Designing a minibinder against an HTH arsR-type domain-containing protein

The target, an HTH arsR-type domain-containing protein from Campylobacterota: MLDMQAKIKIFKALGNETRFLIFKNVFTGGYTCSIDKKDPKVEVSAHATCVSTIAEHFEFSLPTISKHLKELREANIITMEKKGNKIYIEPNVEIVRELGGCFGTLADNFDKNRELFFGDVVVS

The starting binder: MDFFEEMLEQMKEVFEKSEEFKKEVKERAKGDPELEKKADEILEEMEEFEEILRSVHDVWKKVLKEDE

Predicted structure:
């Protein structure tokens, strides 16, 4: 279960228009990226392959897609798993579950802060 | 309802509870310098978080509207 500071970091990571749009598309169905090894002398990283695949769905530049994909990965909001010649990009299920339940926790924090501040809740 | 649209509605509930809490804390602390200092510290911390959440809310609302 994520604490408040960890949740803030996730919200900040999703607080950019381009980055949120990319994440929303990953959330809708994920991406499957195929490593094309037609030229064995050219090594293609998993990251570069996925950037090229994602770029097919947007009008953003390759460097822009690359930056935001890296930020989503580093924030652990998406997962990237290589299986054979394919790379699967999906939402991190644990993070999605936490986001879906987080606002009840935030509301509870207001009640906790009231108890800490007043020490003795007055019933009127 | 879409997952993100549901989260936008839940954010609005948090904003409303935050406003109610801020008003209550300010009223309770009025006239007591020690409580006023404590209240200022709590409210400042809450306002920093709320600013982030409002910014995120605005971004998500804009993106979801344009995608429709």
């Amino acid at each position: 279960m994520l604490d408040m500071q960890a949740k803030i970091k996730i919200f900040k990571a999703l607080g950019n228009e381009t980055r949120f749009l990319i994440f929303k598309n990953v959330f809708t169905g994920g991406y499957t990226c195929s490593i094309d090894k037609k030229d064995p002398k050219v090594e293609v990283s998993a990251h570069a392959t996925c950037v090229s695949t994602i770029a097919e769905h947007f009008e953003f530049s390759l460097p822009t897609i690359s930056k935001h994909l890296k930020e989503l990965r580093e924030a652990n909001i998406i997962t990237m798993e290589k299986k054979g010649n394919k790379i699967y990009i999906e939402p991190n299920v644990e993070i999605v579950r936490e986001l879906g339940g987080c606002f009840g926790t935030l509301a509870d924090n207001f009640d906790k802060n009231r108890e800490l501040f007043f020490g003795d809740v007055v019933v009127s | 309802m879409d997952f993100f649209e549901e989260m936008l509605e839940q954010m609005k509930e948090v904003f409303e509870k935050s406003e109610e809490f801020k008003k209550e804390v300010k009223e309770r602390a009025k006239g007591d310098p020690e409580l006023e200092k404590k209240a200022d510290e709590i409210l400042e911390e809450m306002e920093e978080f709320e600013e982030i959440l409002r910014s995120v809310h605005d971004v998500w609302k804009k993106v979801l509207k344009e995608d429709e």

All structures and binding effects described here come from computer prediction, not from laboratory experiments.

1. What does M7Q/Q10K/K17R/S18A do to the starting binder? Prediction: binding is about unchanged, so the parent stays. The binder's Lys10 gains a hydrogen bond to the backbone of target Gly100, and its Arg17 a salt bridge to target Asp111. However, Gln7 loses methionine's contacts with target Phe11 and Leu99, so the polar gains may be offset by lost hydrophobic packing.

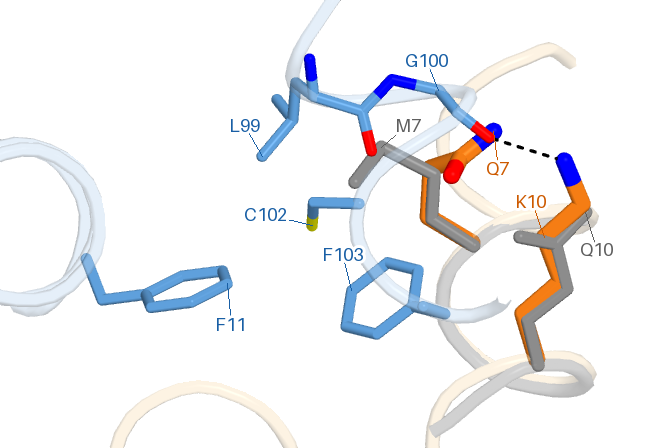
M7Q/Q10K near target Phe11, Leu99, Gly100 and Phe103, with old side chains gray, new ones orange and target residues blue. In every panel, a dashed line is a polar contact in that particular model; some don't hold up in repeat predictions, and the text doesn't count them.

2. How does V14Y/V25M/V59T/D67E fare? Prediction: it is a better predicted binder and becomes the parent. The binder's larger Tyr14 reaches target Leu106 as well as Phe103 and Phe110, while Thr59 adds a hydrogen bond to the backbone of target Gly15. Binder Met25 still lies against target Phe117 and Phe118, and Glu67 keeps the salt bridge to target Lys24. Any of these could contribute.

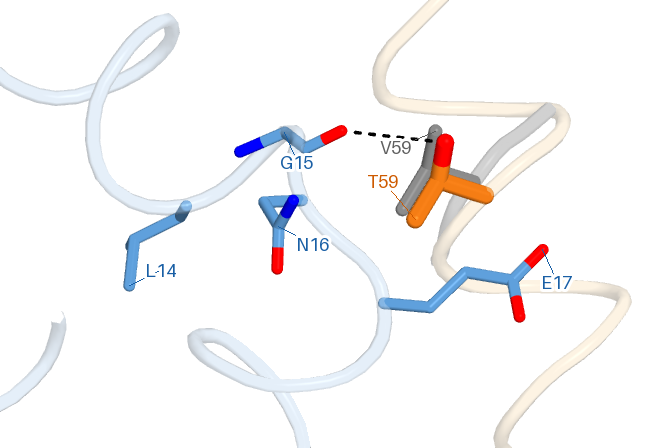
V59T beside target Gly15, Asn16 and Glu17.

3. What follows from F4Y/Y14W/V63T/L64Y? Prediction: a large predicted loss, with no reliable bound structure. In the parent, binder Phe4, Val63 and Leu64 surround target Phe20, and Tyr14 lies against target Phe103 and Phe110. Added hydroxyls and bulk may suit these hydrophobic surfaces poorly, but no single change can be blamed.

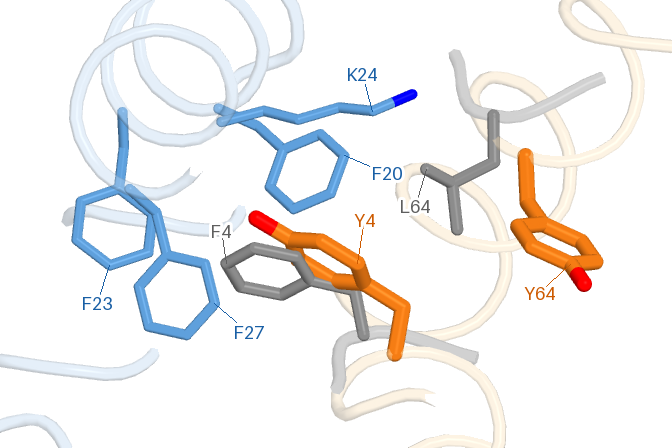
F4Y/L64Y with target Phe20, Phe23, Lys24 and Phe27.

4. And F4I/W60F? Prediction: this variant is a much poorer predicted binder, and its placement is uncertain. The parent's Phe4 contacts target Phe20, Phe23, Lys24 and Phe27, while its Trp60 touches target Phe20 and donates a hydrogen bond to the Leu14 backbone. Shrinking both may leave this aromatic patch underfilled.

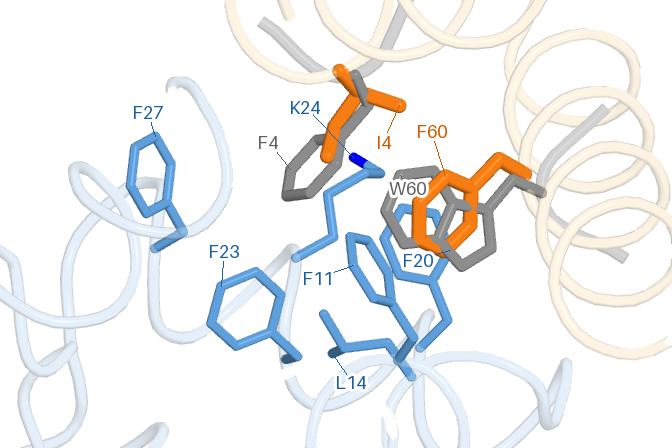
W60F/F4I among target Leu14, Phe20, Phe23 and Phe27.

5. Where does M11V/W60M lead? Prediction: to a plain predicted loss. The binder's shorter Val11 keeps target Phe103 but no longer reaches target Phe11. Its Met60 retains target Phe20 but gives up both the packing and the hydrogen bond with Leu14. Either change could be responsible.

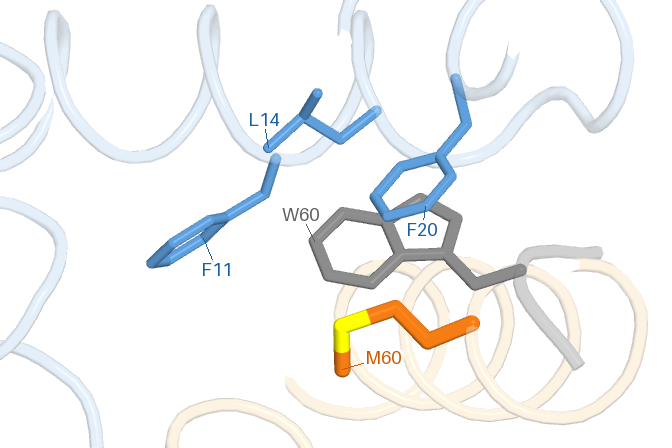
W60M near target Phe11, Leu14 and Phe20.

6. What is the effect of S18D/E24K/R28L/E67P? Prediction: the variant is a poorer predicted binder. Salt bridges disappear between binder Glu24 and target Arg114, binder Arg28 and target Asp120, and binder Glu67 and target Lys24. Losing these charge pairs is a plausible cause, while binder position 18 only grazes target Phe110 before and after.

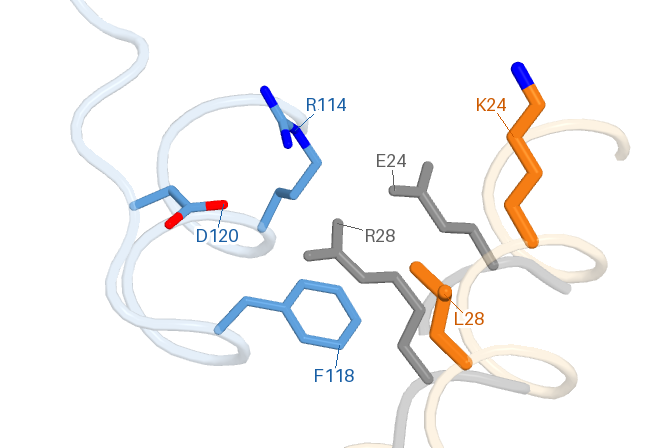
R28L/E24K with target Arg114, Phe118 and Asp120.

7. How does Q10V/R28Y/L35F/L64F compare with the parent? Prediction: it brings a large predicted loss. The binder's Tyr28 lies against target Phe117 and Phe118 but cannot replace arginine's salt bridge to Asp120. Binder Phe35 only brushes target Phe117, where leucine packed against Phe118, and Val10 and Phe64 find no new partners. The added rings seem to buy little, though the contacts do not fully explain so large a drop.

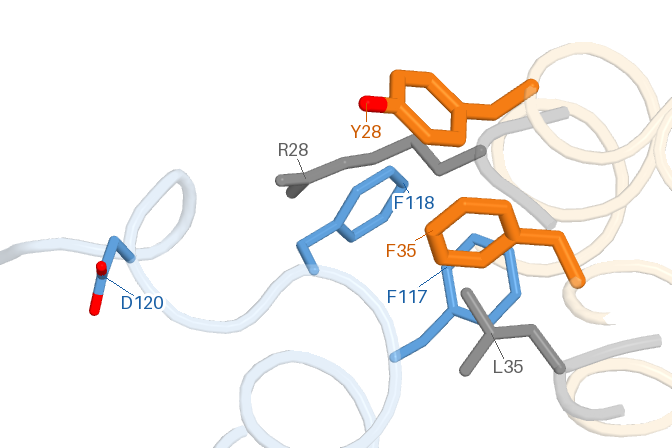
R28Y/L35F beside target Phe117, Phe118 and Asp120.

8. What happens with F4L/L35Q? Prediction: a much poorer predicted binder results. The binder's Leu4 still touches target Phe20 and Lys24 but loses Phe23 and Phe27. Its Gln35 stays against target Phe118 and adds a hydrogen bond to the Phe117 backbone, which makes the missing ring at binder position 4 the likelier cause.

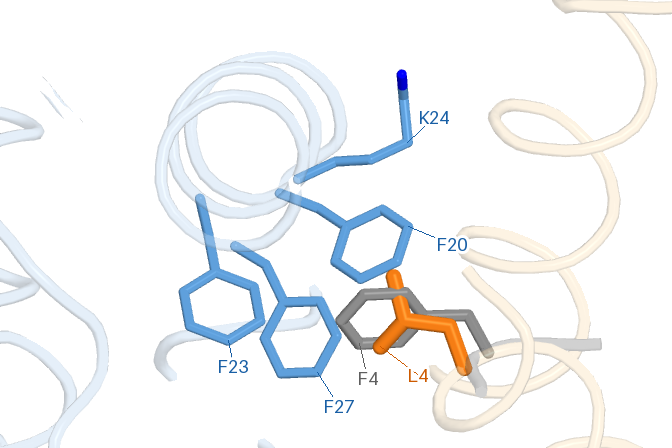
F4L with target Phe20, Phe23, Lys24 and Phe27.

9. What about F21Y/W60M? Prediction: binding stays about level, and the parent is kept. The binder's Tyr21 preserves phenylalanine's packing and adds a hydrogen bond to target Asn113, while Met60 again lets go of target Leu14. The two may cancel, or both may matter little. Since W60M is tolerated here, M11V becomes the stronger suspect in variant 5.

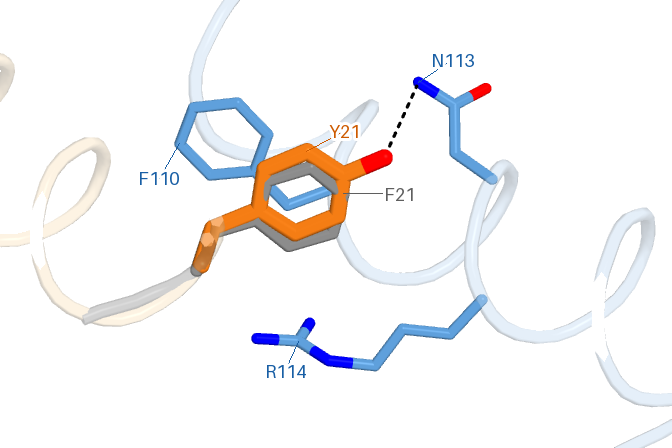
F21Y near target Phe110, Asn113 and Arg114.

10. How does the binder respond to F4T/I42S/I52V? Prediction: with a plain predicted loss. Of phenylalanine's partners, binder Thr4 keeps only target Phe20. Binder Val52 loses target Ile8, although Ser42 still touches target Phe117. Reduced hydrophobic coverage probably costs, but the contacts do not explain why this drop is milder than in variant 8.

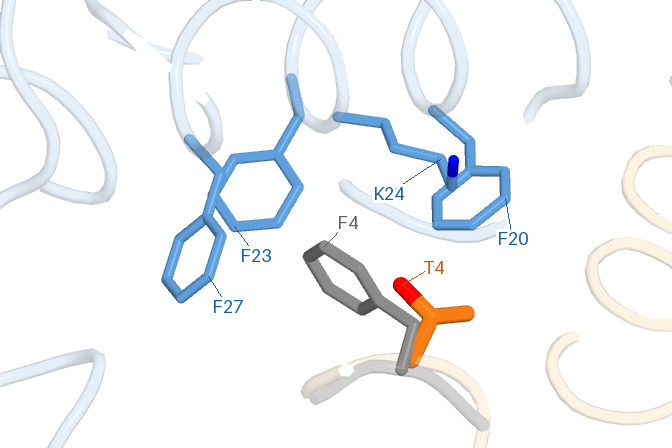
F4T with target Phe20, Phe23, Lys24 and Phe27.

11. What comes of A39V/V56A? Prediction: a predicted gain, making this variant the parent. The binder's Val39 packs against target Phe117, which alanine scarcely reached. Binder Ala56 keeps contact with target Phe11, and nearby Ile52 now touches that ring too. Filling one gap while trimming elsewhere may seat the binder's second helix better.

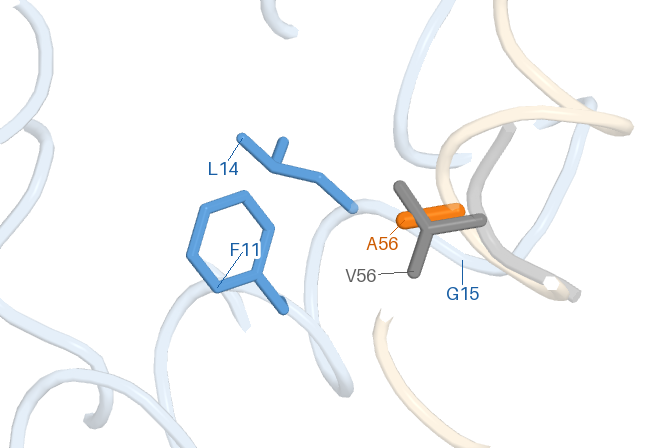
V56A beside target Phe11, Leu14 and Gly15.

12. What does M11K/F21I/E24L/E67A bring? Prediction: a large predicted loss, without a trustworthy model of the complex. The changes put a charge where binder Met11 met target Phe11 and Phe103, and remove the ring that lay against target Phe110, Asn113 and Arg114. They also delete the acids paired with target Arg114 and Lys24. Their individual costs cannot be separated.

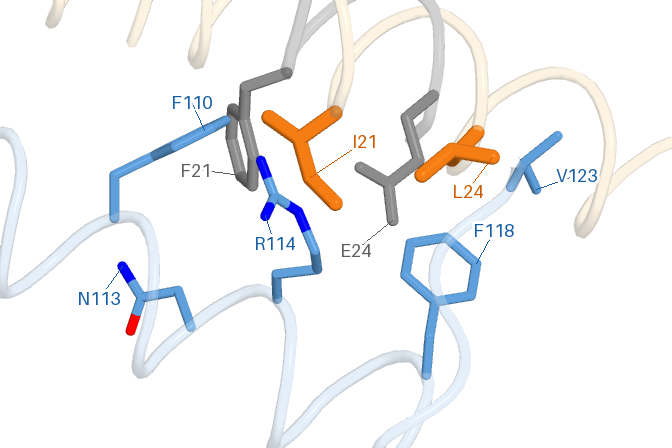
F21I/E24L near target Phe110, Asn113, Arg114 and Phe118.

13. How does M11L/R28N turn out? Prediction: it is a much poorer predicted binder. Like valine earlier, binder Leu11 touches target Phe103 but misses Phe11, suggesting that methionine's long, flexible chain is what spans the two rings. Binder Asn28 keeps target Phe118 but loses the salt bridge to Asp120. Both changes may contribute.

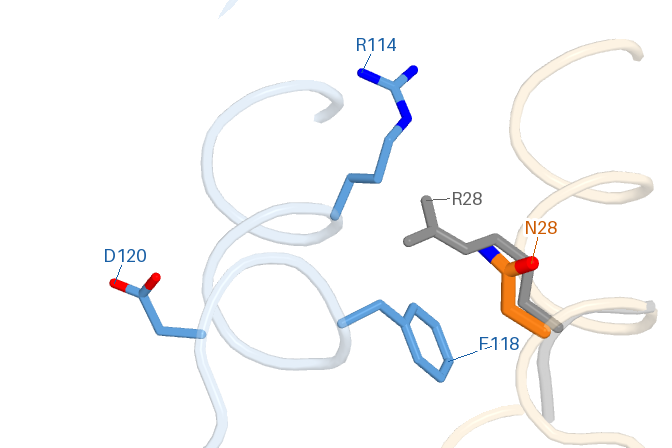
R28N with target Arg114, Phe118 and Asp120.

14. And F3V/V63A? Prediction: the predicted loss is large. The binder's Val3 holds target Phe27 but loses Val96 and Gly100, and binder Met7 and Met11 both slip off target Phe11. Binder Ala63 keeps target Glu17 and Phe20 and adds Leu21, so the contacts point more toward the loss of binder Phe3.

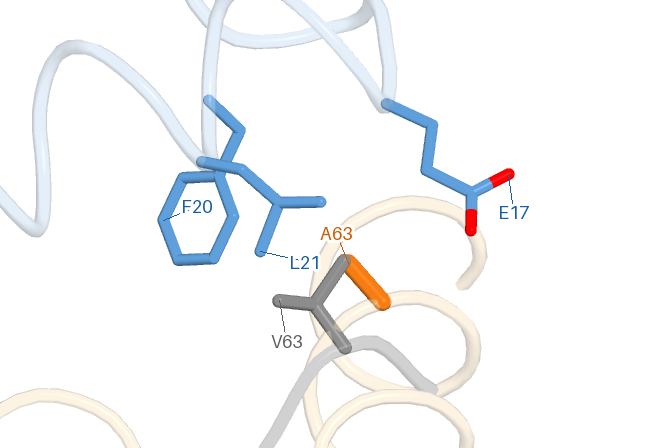
V63A beside target Glu17, Phe20 and Leu21.

15. What is the result of L35A/E67D? Prediction: little difference in binding, so the parent remains. The binder's Ala35 loses leucine's contacts with target Phe117 and Phe118, while Asp67 preserves the salt bridge to target Lys24. Packing at binder position 35 appears dispensable, and either acid seems to serve at 67.

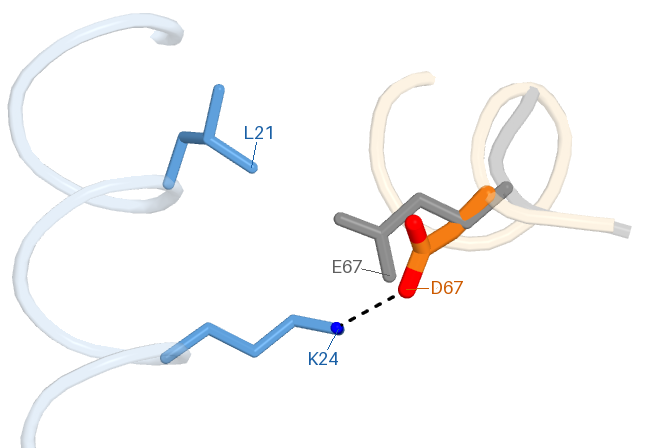
E67D near target Leu21 and Lys24.

16. Where does E20A/S55N/W60M leave the design? Prediction: it is a better predicted binder and takes over as parent. The binder's Asn55 hydrogen-bonds to the backbone of target Gly15, which serine hardly touched. Binder Met60 lacks tryptophan's hydrogen bond but now packs against target Leu14 as well as Phe20, and Ala56 also reaches Leu14. Binder position 20 has no stable contact either way. W60M has accompanied a loss, a tie and a gain, so its value may depend on its neighbours.

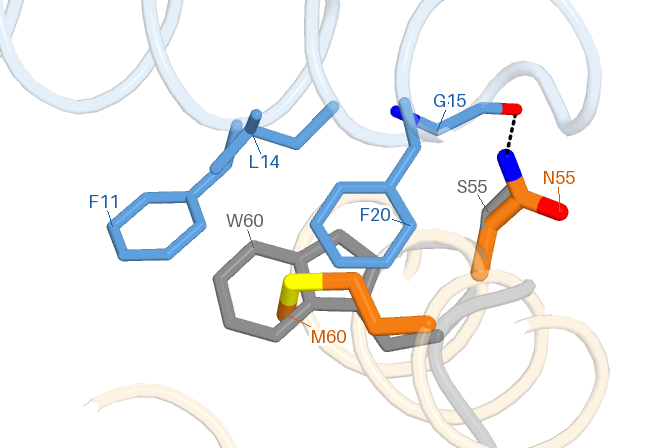
W60M/S55N with target Phe11, Leu14, Gly15 and Phe20.

17. What does E24D/I42Q do? Prediction: binding is essentially unchanged, and the parent is retained. The binder's shorter Asp24 loses packing against target Arg114 but keeps the salt bridge, and Gln42 still touches target Phe117. Charge seems to matter more than length at binder position 24.

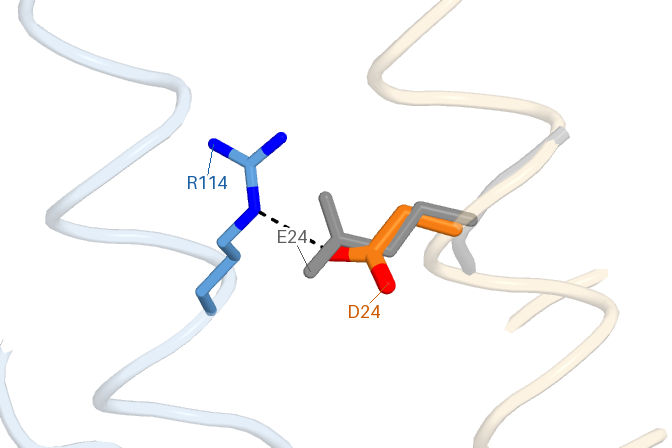
E24D beside target Arg114.

The best design overall is variant 16, which carries V14Y/V25M/V59T/D67E, A39V/V56A and E20A/S55N/W60M. It is a far better predicted binder than the start, and its interface is modelled with confidence.

Its sequence: MDFFEEMLEQMKEYFEKSEAFKKEMKERAKGDPELEKKVDEILEEMEEFEEILRNAHDTMKKVLKEEE

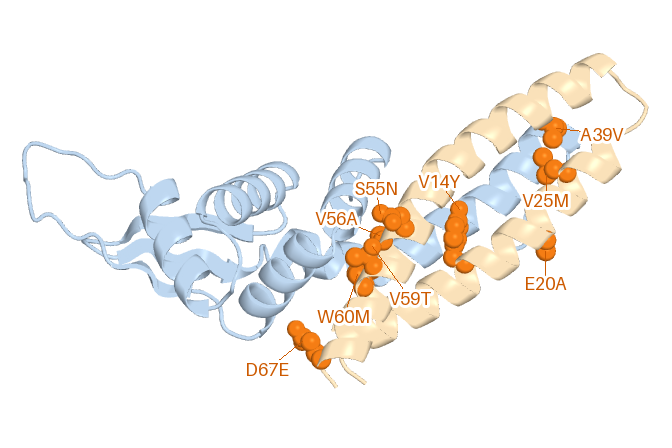
The final complex, with the target pale blue, the binder pale orange and side chains that differ from the start as orange spheres.

Because the changes come in groups, the lessons for single positions are inferences. The predictions favor broad hydrophobic coverage of the target's phenylalanines. Binder Phe3 and Phe4 cover the patch around target Phe20, Phe23 and Phe27, supported by Val63 and Leu64. Binder Met11 spans target Phe11 and Phe103, Tyr14 and Phe21 meet target Phe110, and Met25 and Val39 lie against target Phe117. Near target Phe11 and Leu14, a small residue at binder position 56 and methionine at 60 fit well.

Around this core, the predictions favor hydrogen-bonding side chains at binder positions 55 and 59, near the backbone of target Gly15, although only Asn55 makes that bond in the final model. They also favor acids at binder positions 24 and 67, facing target Arg114 and Lys24, and arginine at 28, facing target Asp120. The changes to avoid are replacing binder Phe3, Phe4, Met11, Arg28 or Val63 and removing several salt bridges together, since every variant that does so is a poorer predicted binder.